An aspartate sits in a loop of the target, just ahead of a helix rich in alanines, placing a negative charge beside a patch of small, nonpolar side chains. The target is a SnoaL-like domain-containing protein from Ectothiorhodospiraceae, and the binder is a nanobody.

Target sequence: MCYLLSKLPAAKRLTSRKSQPDGALMKHTEQFLREFNEAWAREDAAAILAAVTDDIRFRMANEAGVGSKEDFAKVLNDMQGSGNTFELAIDRVIVGDGQAAVNGEMRMTDTSGQKKIYAFCDIYTLRGDKISEMMAYVMEKAAS

Starting nanobody: EVQLVESGGGLVQAGGSLRLSCVASGIDISDDSMAWYRQPPGNERDWVATIARDTTAYADSVKGRFTVSRDNAKNTLYLQMNSLEPEDTATYYCWDGYNKIWGQGTLVTVSS

A model of the two together, with the target as the first chain:
Amino acid sequence: MCYLLSKLPAAKRLTSRKSQPDGALMKHTEQFLREFNEAWAREDAAAILAAVTDDIRFRMANEAGVGSKEDFAKVLNDMQGSGNTFELAIDRVIVGDGQAAVNGEMRMTDTSGQKKIYAFCDIYTLRGDKISEMMAYVMEKAAS
Amino acid sequence: EVQLVESGGGLVQAGGSLRLSCVASGIDISDDSMAWYRQPPGNERDWVATIARDTTAYADSVKGRFTVSRDNAKNTLYLQMNSLEPEDTATYYCWDGYNKIWGQGTLVTVSS
Repeated sequence: MCYLLSKLPAAKRLTSRKSQPDGALMKHTEQFLREFNEAWAREDAAAILAAVTDDIRFRMANEAGVGSKEDFAKVLNDMQGSGNTFELAIDRVIVGDGQAAVNGEMRMTDTSGQKKIYAFCDIYTLRGDKISEMMAYVMEKAAS
Repeated sequence: EVQLVESGGGLVQAGGSLRLSCVASGIDISDDSMAWYRQPPGNERDWVATIARDTTAYADSVKGRFTVSRDNAKNTLYLQMNSLEPEDTATYYCWDGYNKIWGQGTLVTVSS
């Protein structure tokens, strides 16, 4: 069983995108974060690791986190081969100066066909073209 | 049939070099995020290197010694391993993150 996926299902698709007021920089950062979340939905640890700094700090809000790319890679080791499928619906991407937030829903279907829906809000710190900090707030929604 | 096949492993003395290849068939890996992992004897599989679009990344233990690259015309991923150490002894695996496919692995043994 993939340890990371049992704690935080990744998401796969976009449902909406806010209009940007202006600026190629905001579009670049927003697209980068949408692609990053798509990599989680595919369980693509390779793409995730390429997108973070060597000193990445990663934490789910209800757990102790990790503070190196090697430890983060170990957290991601269990993503491959889960058999689960994931569907991402992003509500908002909010880009600030060196920080960003993404919220939405993740829908997981396990190998038996059972579904779970999670509301999430991820807070990012960016350095250059990479993520230096990611804090994930994840809450399982009641069955619909 | 879709598969990834690693080659280029073998026995090498410490300080030596090897170049691993991972040839893809049945899929085109040109735009995929690709990675190398390794599994030392009796241990978990560890991440080694990633190539995604224009970006590469490396585990600290191999940084400066290993280089990941690809040749899209040959549909092949490479790992150039220099300054090998006994601690680099492992089975090395190619991973396509987009298609979720592992290769079969190639054994690298570094003797002192």

Residues are numbered sequentially along each chain, not by an antibody scheme, and that aspartate is the target's Asp44. All structures here, and the effect of every substitution, come from computational prediction rather than measurement. Each round is compared with the reference, the best design so far, which at first is the starting nanobody.

## Round 1: Arg53Lys and Ala57Val

Problem: What happens when the binder's CDR2 takes two conservative substitutions, Arg53Lys and Ala57Val?

Solution: The variant is a poorer predicted binder. Arg53 forms a salt bridge with target Glu35, whereas the shorter lysine finds no stable partner. Val57 rests against target Lys69, which alanine only grazes. Elsewhere, binder Tyr37 gains contact with target Asn77, but binder Ser33 loses its hydrogen bond to target Asp44, and binder Thr50 leaves target Ala50. The missing bridge is a plausible cause, though neither substitution is tested alone.

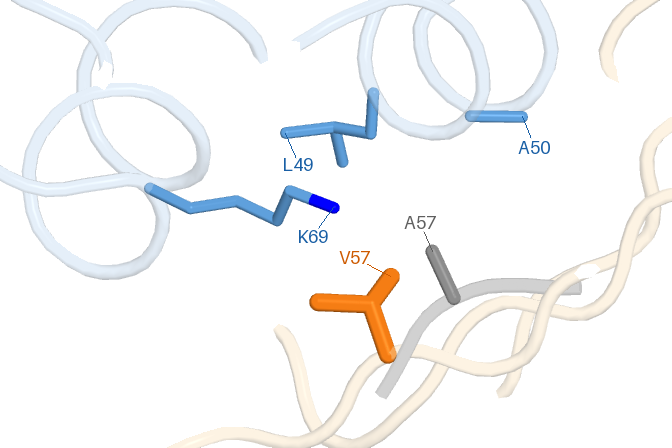
Ala57Val beside target Leu49, Ala50 and Lys69, with the old side chain gray, the new one orange and target residues blue. Here and below, any dashes link polar atoms that lie close in one sampled model; a bond that most other predictions lack is treated as absent in the text.

## Round 2: Ala35Met

Problem: How does the binder respond to a longer side chain in CDR1, with Ala35Met?

Solution: The predicted loss is large. Ala35 only brushes target Ala46, and with methionine the binder cannot be placed reliably. There may be too little room for the added length.

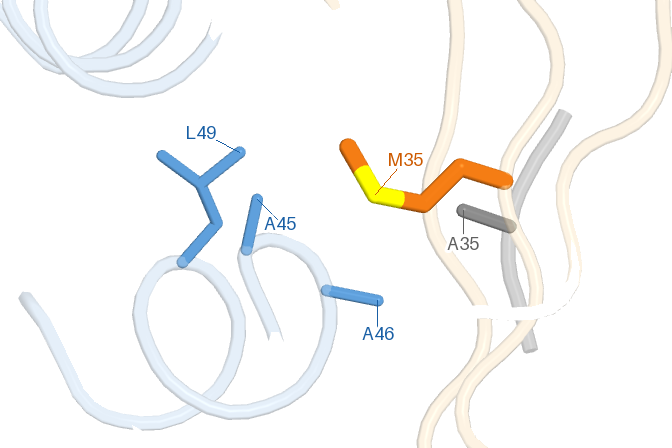
Ala35Met near target Ala45, Ala46 and Leu49.

## Round 3: Ala52Phe

Problem: Ala52Phe puts an aromatic ring into the binder's CDR2. Does it help or hurt?

Solution: It is predicted to improve binding, and the variant becomes the reference. Ala52 hardly reaches target Ala50, while phenylalanine lies against both Ala47 and Ala50. Their small methyl groups probably offer a shallow, nonpolar surface that a flat ring can cover.

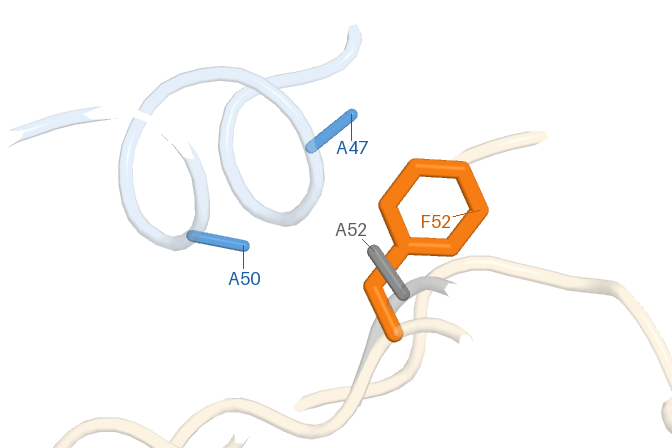
Ala52Phe with target Ala47 and Ala50.

## Round 4: Arg53Pro

Problem: What does Arg53Pro do at the neighboring CDR2 position?

Solution: It is predicted to impair binding severely. The reference has arginine paired with target Glu35, but the variant has no dependable binding arrangement. Proline cannot supply the charge, and its ring may also distort the loop's backbone.

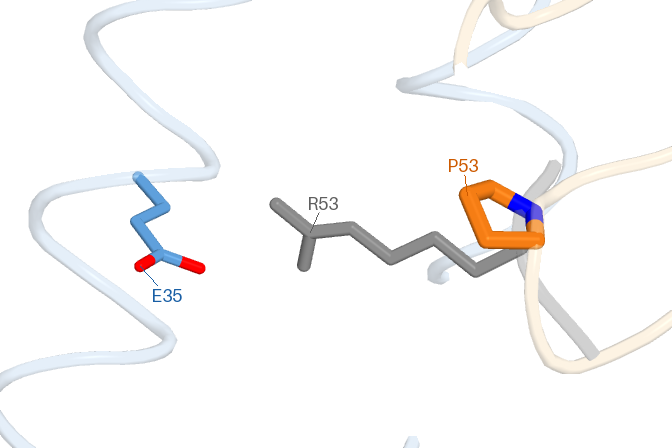
Arg53Pro laid onto the earlier design's pose, with target Glu35.

## Round 5: Gly97Ser and Tyr98Asp

Problem: Turning to the binder's CDR3, what should we expect from Gly97Ser with Tyr98Asp?

Solution: This is a far poorer predicted binder. Ser97 touches and hydrogen-bonds to target Asp44, which glycine only skims. However, Tyr98's packing against target Arg42 gives way to an aspartate close to the negative Asp44. Binder Ser33 also loses its packing with target Ala46 and Ala47, and binder Lys100 its salt bridge to target Glu43. Charge repulsion may outweigh the new hydrogen bond, although serine could share the blame.

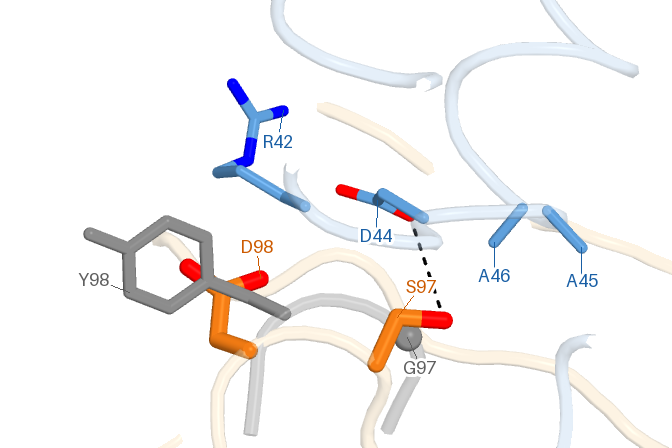
Gly97Ser and Tyr98Asp with target Arg42, Asp44, Ala45 and Ala46.

## Round 6: Arg53Val

Problem: How does a compact, nonpolar side chain fare in CDR2, with Arg53Val?

Solution: The variant is expected to be a much weaker binder. Valine cannot reproduce the salt bridge to target Glu35, and no convincing complex emerges. Taken with lysine and proline, this suggests that the position needs arginine's reach as well as its charge.

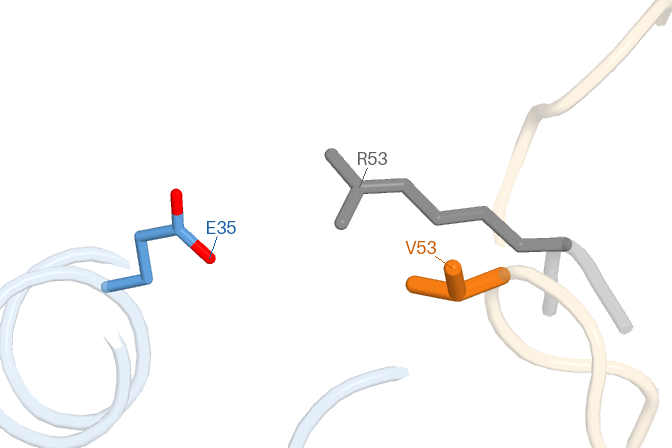
Arg53Val superimposed on the earlier design's pose, with target Glu35.

## Round 7: Thr55Glu and Tyr98Lys

Problem: Thr55Glu adds a negative charge to the binder's CDR2, and Tyr98Lys a positive one to CDR3. What follows?

Solution: Together they are predicted to diminish binding sharply. In the reference, Thr55 sits against target Ala50 and Tyr98 against target Arg42. The variant's placement is too uncertain to read contacts from. Glutamate may suit the nonpolar patch badly, and lysine may be repelled by Arg42, but their effects cannot be separated.

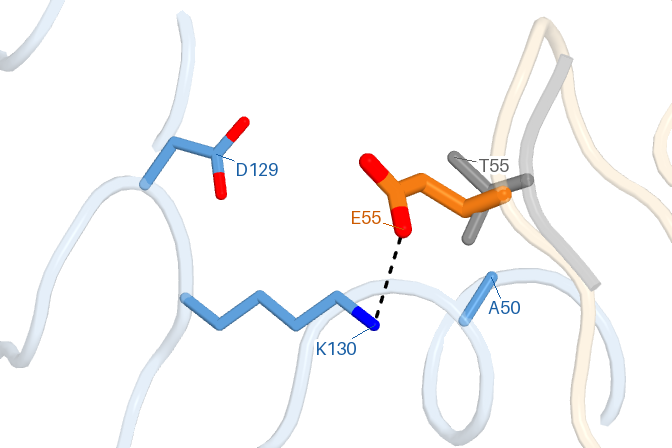
Thr55Glu near target Ala50, Asp129 and Lys130.

## Round 8: Asp32Asn and Tyr98Arg

Problem: What if the binder grows more positive through Asp32Asn in CDR1 and Tyr98Arg in CDR3?

Solution: The result is a predicted loss. Position 32 has no lasting contact with the target in either form. Arg98 gives up tyrosine's packing against target Arg42 and merely grazes Asp44. Every replacement of Tyr98 so far accompanies a loss, which hints that the ring matters, though each comes with a second substitution.

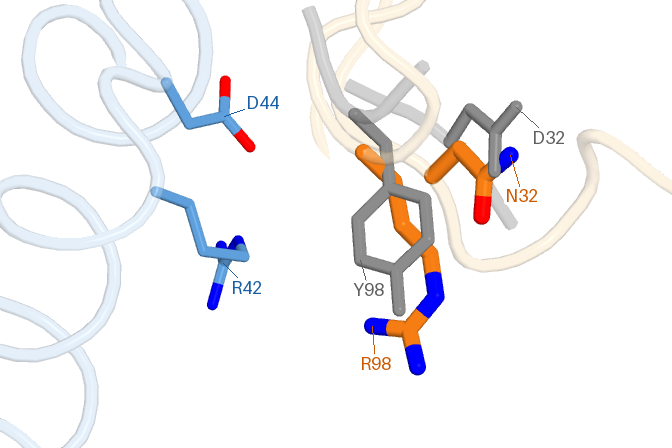
Tyr98Arg and Asp32Asn with target Arg42 and Asp44.

## Round 9: Thr50Val and Thr56Arg

Problem: Thr50Val and Thr56Arg replace two threonines in the binder's CDR2. Which way does the prediction move?

Solution: The pair gives a better predicted binder, and both substitutions join Phe52 in the reference. Val50 keeps threonine's contacts with target Ala46 and Ala50 and also reaches Leu49. Thr56 lightly touches target Lys130, while Arg56 has no consistent partner. Exchanging a hydroxyl for a methyl at position 50 plausibly suits the nonpolar helix face, but neither substitution can be credited alone.

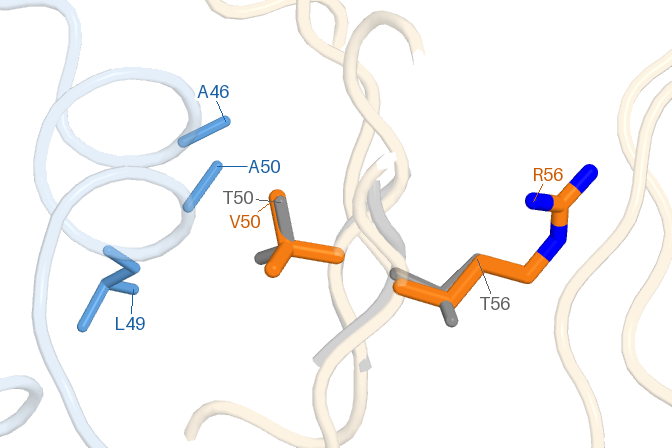
Thr50Val and Thr56Arg with target Ala46, Leu49 and Ala50.

## Round 10: Trp95Gln

Problem: What comes of trading a large CDR3 ring for a polar amide, with Trp95Gln?

Solution: The trade is predicted to boost binding, so Gln95 is carried forward. Tryptophan leans on target Gln80, whereas glutamine hydrogen-bonds to it. An amide can both donate and accept hydrogen bonds, which may make it the better match for this polar residue.

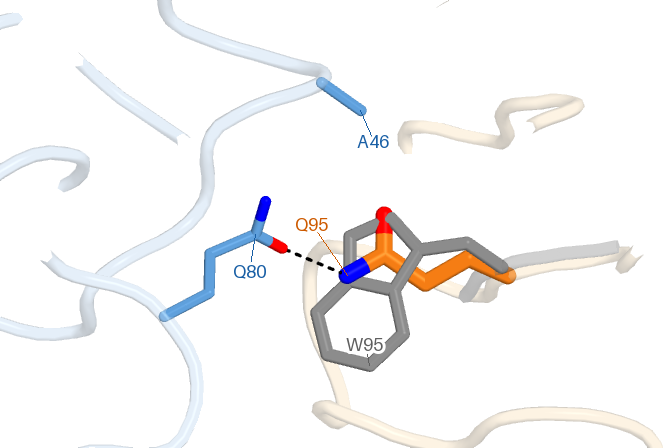
Trp95Gln with target Ala46 and Gln80.

## Round 11: Ser33Asp and Gly97Ser

Problem: How does Gly97Ser in the binder's CDR3 perform alongside Ser33Asp in CDR1?

Solution: The combination brings a large predicted loss. Ser33 hydrogen-bonds to target Asp44 and nestles against Ala46 and Ala47; Asp33 instead presses a like charge against Asp44. Ser97 goes beyond glycine's faint contacts, hydrogen-bonding to target Asp44 and the backbone of Ala45 and Ala46, and packing against Ala46.

Farther away, binder Val50 gains packing with target Leu49, apparently a contact that comes and goes. Binder Ala57 leaves target Lys69, and binder Asp60 and Tyr98 lose backbone hydrogen bonds to target Glu70 and Asp44, respectively. Repulsion from Asp44 again seems likely, though Ser97 is never tested alone.

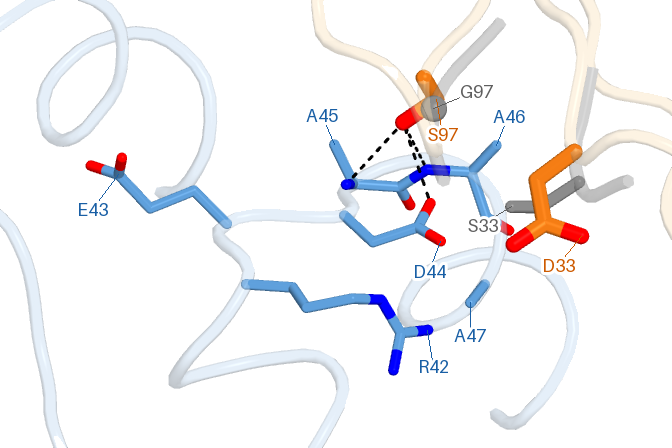
Ser33Asp and Gly97Ser with target residues Arg42 through Ala47.

## Round 12: Lys100Arg

Problem: Does exchanging one positive residue for another in CDR3, with Lys100Arg, make a difference?

Solution: Predicted binding is essentially unchanged, and the reference keeps lysine. Both residues form a salt bridge with target Glu43, and arginine adds some packing against it. The shared charge appears to be what counts.

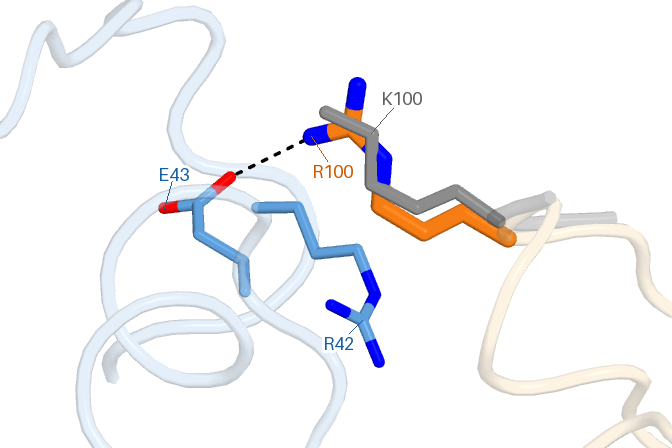
Lys100Arg with target Arg42 and Glu43.

## Round 13: Thr55Phe

Problem: What does another aromatic ring in the binder's CDR2 bring, through Thr55Phe?

Solution: A far weaker binder is expected. Threonine fits against target Ala50, but phenylalanine leaves the binder without a trustworthy placement. Since the Glu55 variant also fares badly, space here may be limited.

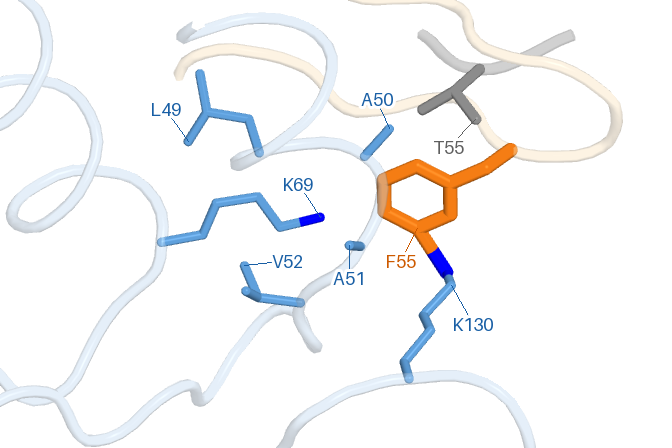
Thr55Phe near target Leu49, Ala50, Ala51, Val52, Lys69 and Lys130.

## Round 14: Gly97Tyr

Problem: What is the effect of giving the CDR3 glycine a full side chain, with Gly97Tyr?

Solution: The substitution is predicted to impair binding greatly. Gly97 makes only glancing contact with target Asp44 and Ala46, and the variant yields no well-defined complex. Both Ser97 variants also lose, so the loop may depend on glycine's small size or backbone freedom.

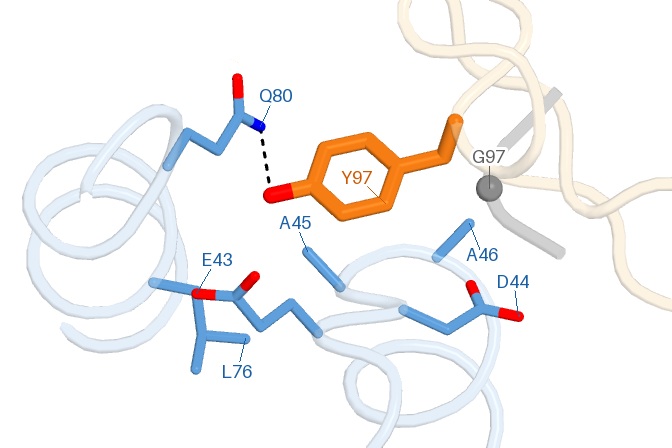
Gly97Tyr with target Glu43, Asp44, Ala45, Ala46, Leu76 and Gln80.

## Round 15: Ser33Val and Phe52Trp

Problem: Ser33Val in CDR1 and Phe52Trp in CDR2 each enlarge a binder side chain. How does the pair fare?

Solution: The variant is a much poorer predicted binder, and the reference stands. Ser33's hydrogen bond to target Asp44 is beyond valine's side chain, and tryptophan may overfill Phe52's place on target Ala47 and Ala50. With the variant's position unresolved, contacts cannot tell us which matters more.

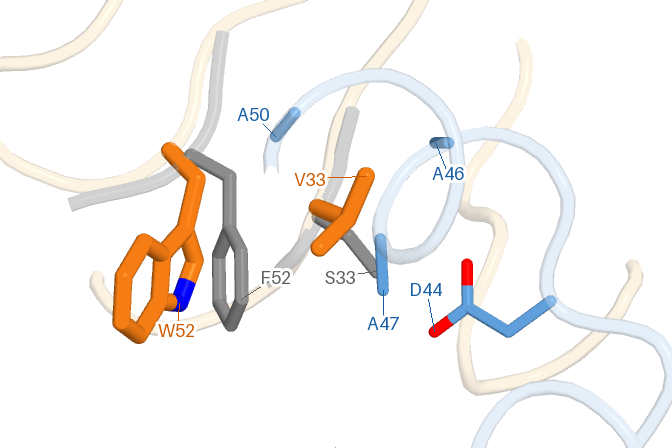
Ser33Val and Phe52Trp laid onto the earlier design's pose, with target Asp44, Ala46, Ala47 and Ala50.

## What this target wants

The best design overall carries Thr50Val, Ala52Phe, Thr56Arg and Trp95Gln. It is a far better predicted binder than the starting nanobody, with a confidently modelled interface.

Final sequence: EVQLVESGGGLVQAGGSLRLSCVASGIDISDDSMAWYRQPPGNERDWVAVIFRDTRAYADSVKGRFTVSRDNAKNTLYLQMNSLEPEDTATYYCQDGYNKIWGQGTLVTVSS

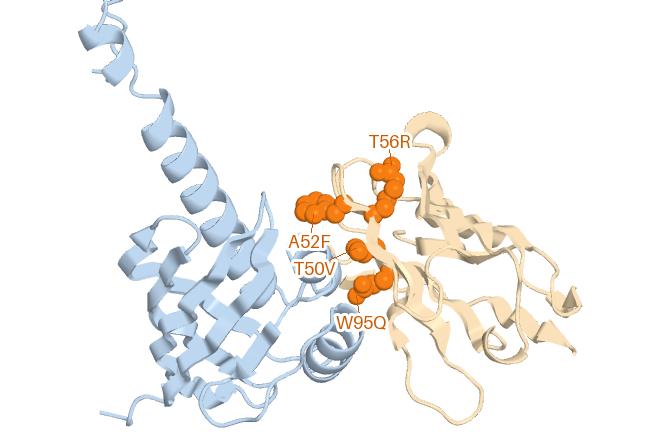
The final complex, with the target pale blue, the binder pale orange and side chains that differ from the start as orange spheres.

The predictions favor well-fitted nonpolar cover for the target's Ala46, Ala47 and Ala50, supplied by binder Val50, Phe52 and the compact Thr55. Around that patch they favor matched polar partners: binder Ser33 for target Asp44, Arg53 for Glu35, Gln95 for Gln80, and lysine or arginine at position 100 for Glu43. Binder Tyr98 seems best kept aromatic against target Arg42.

The binder's framework adds contacts that no substitution tests directly, including Trp47 against target Leu49, Lys69 and Ala73, Tyr37 with target Gln80, and Lys63 with target Asp54.

The predictions argue against putting negative charge beside target Asp44, replacing binder Arg53, or adding bulk at binder positions 35, 55 and 97.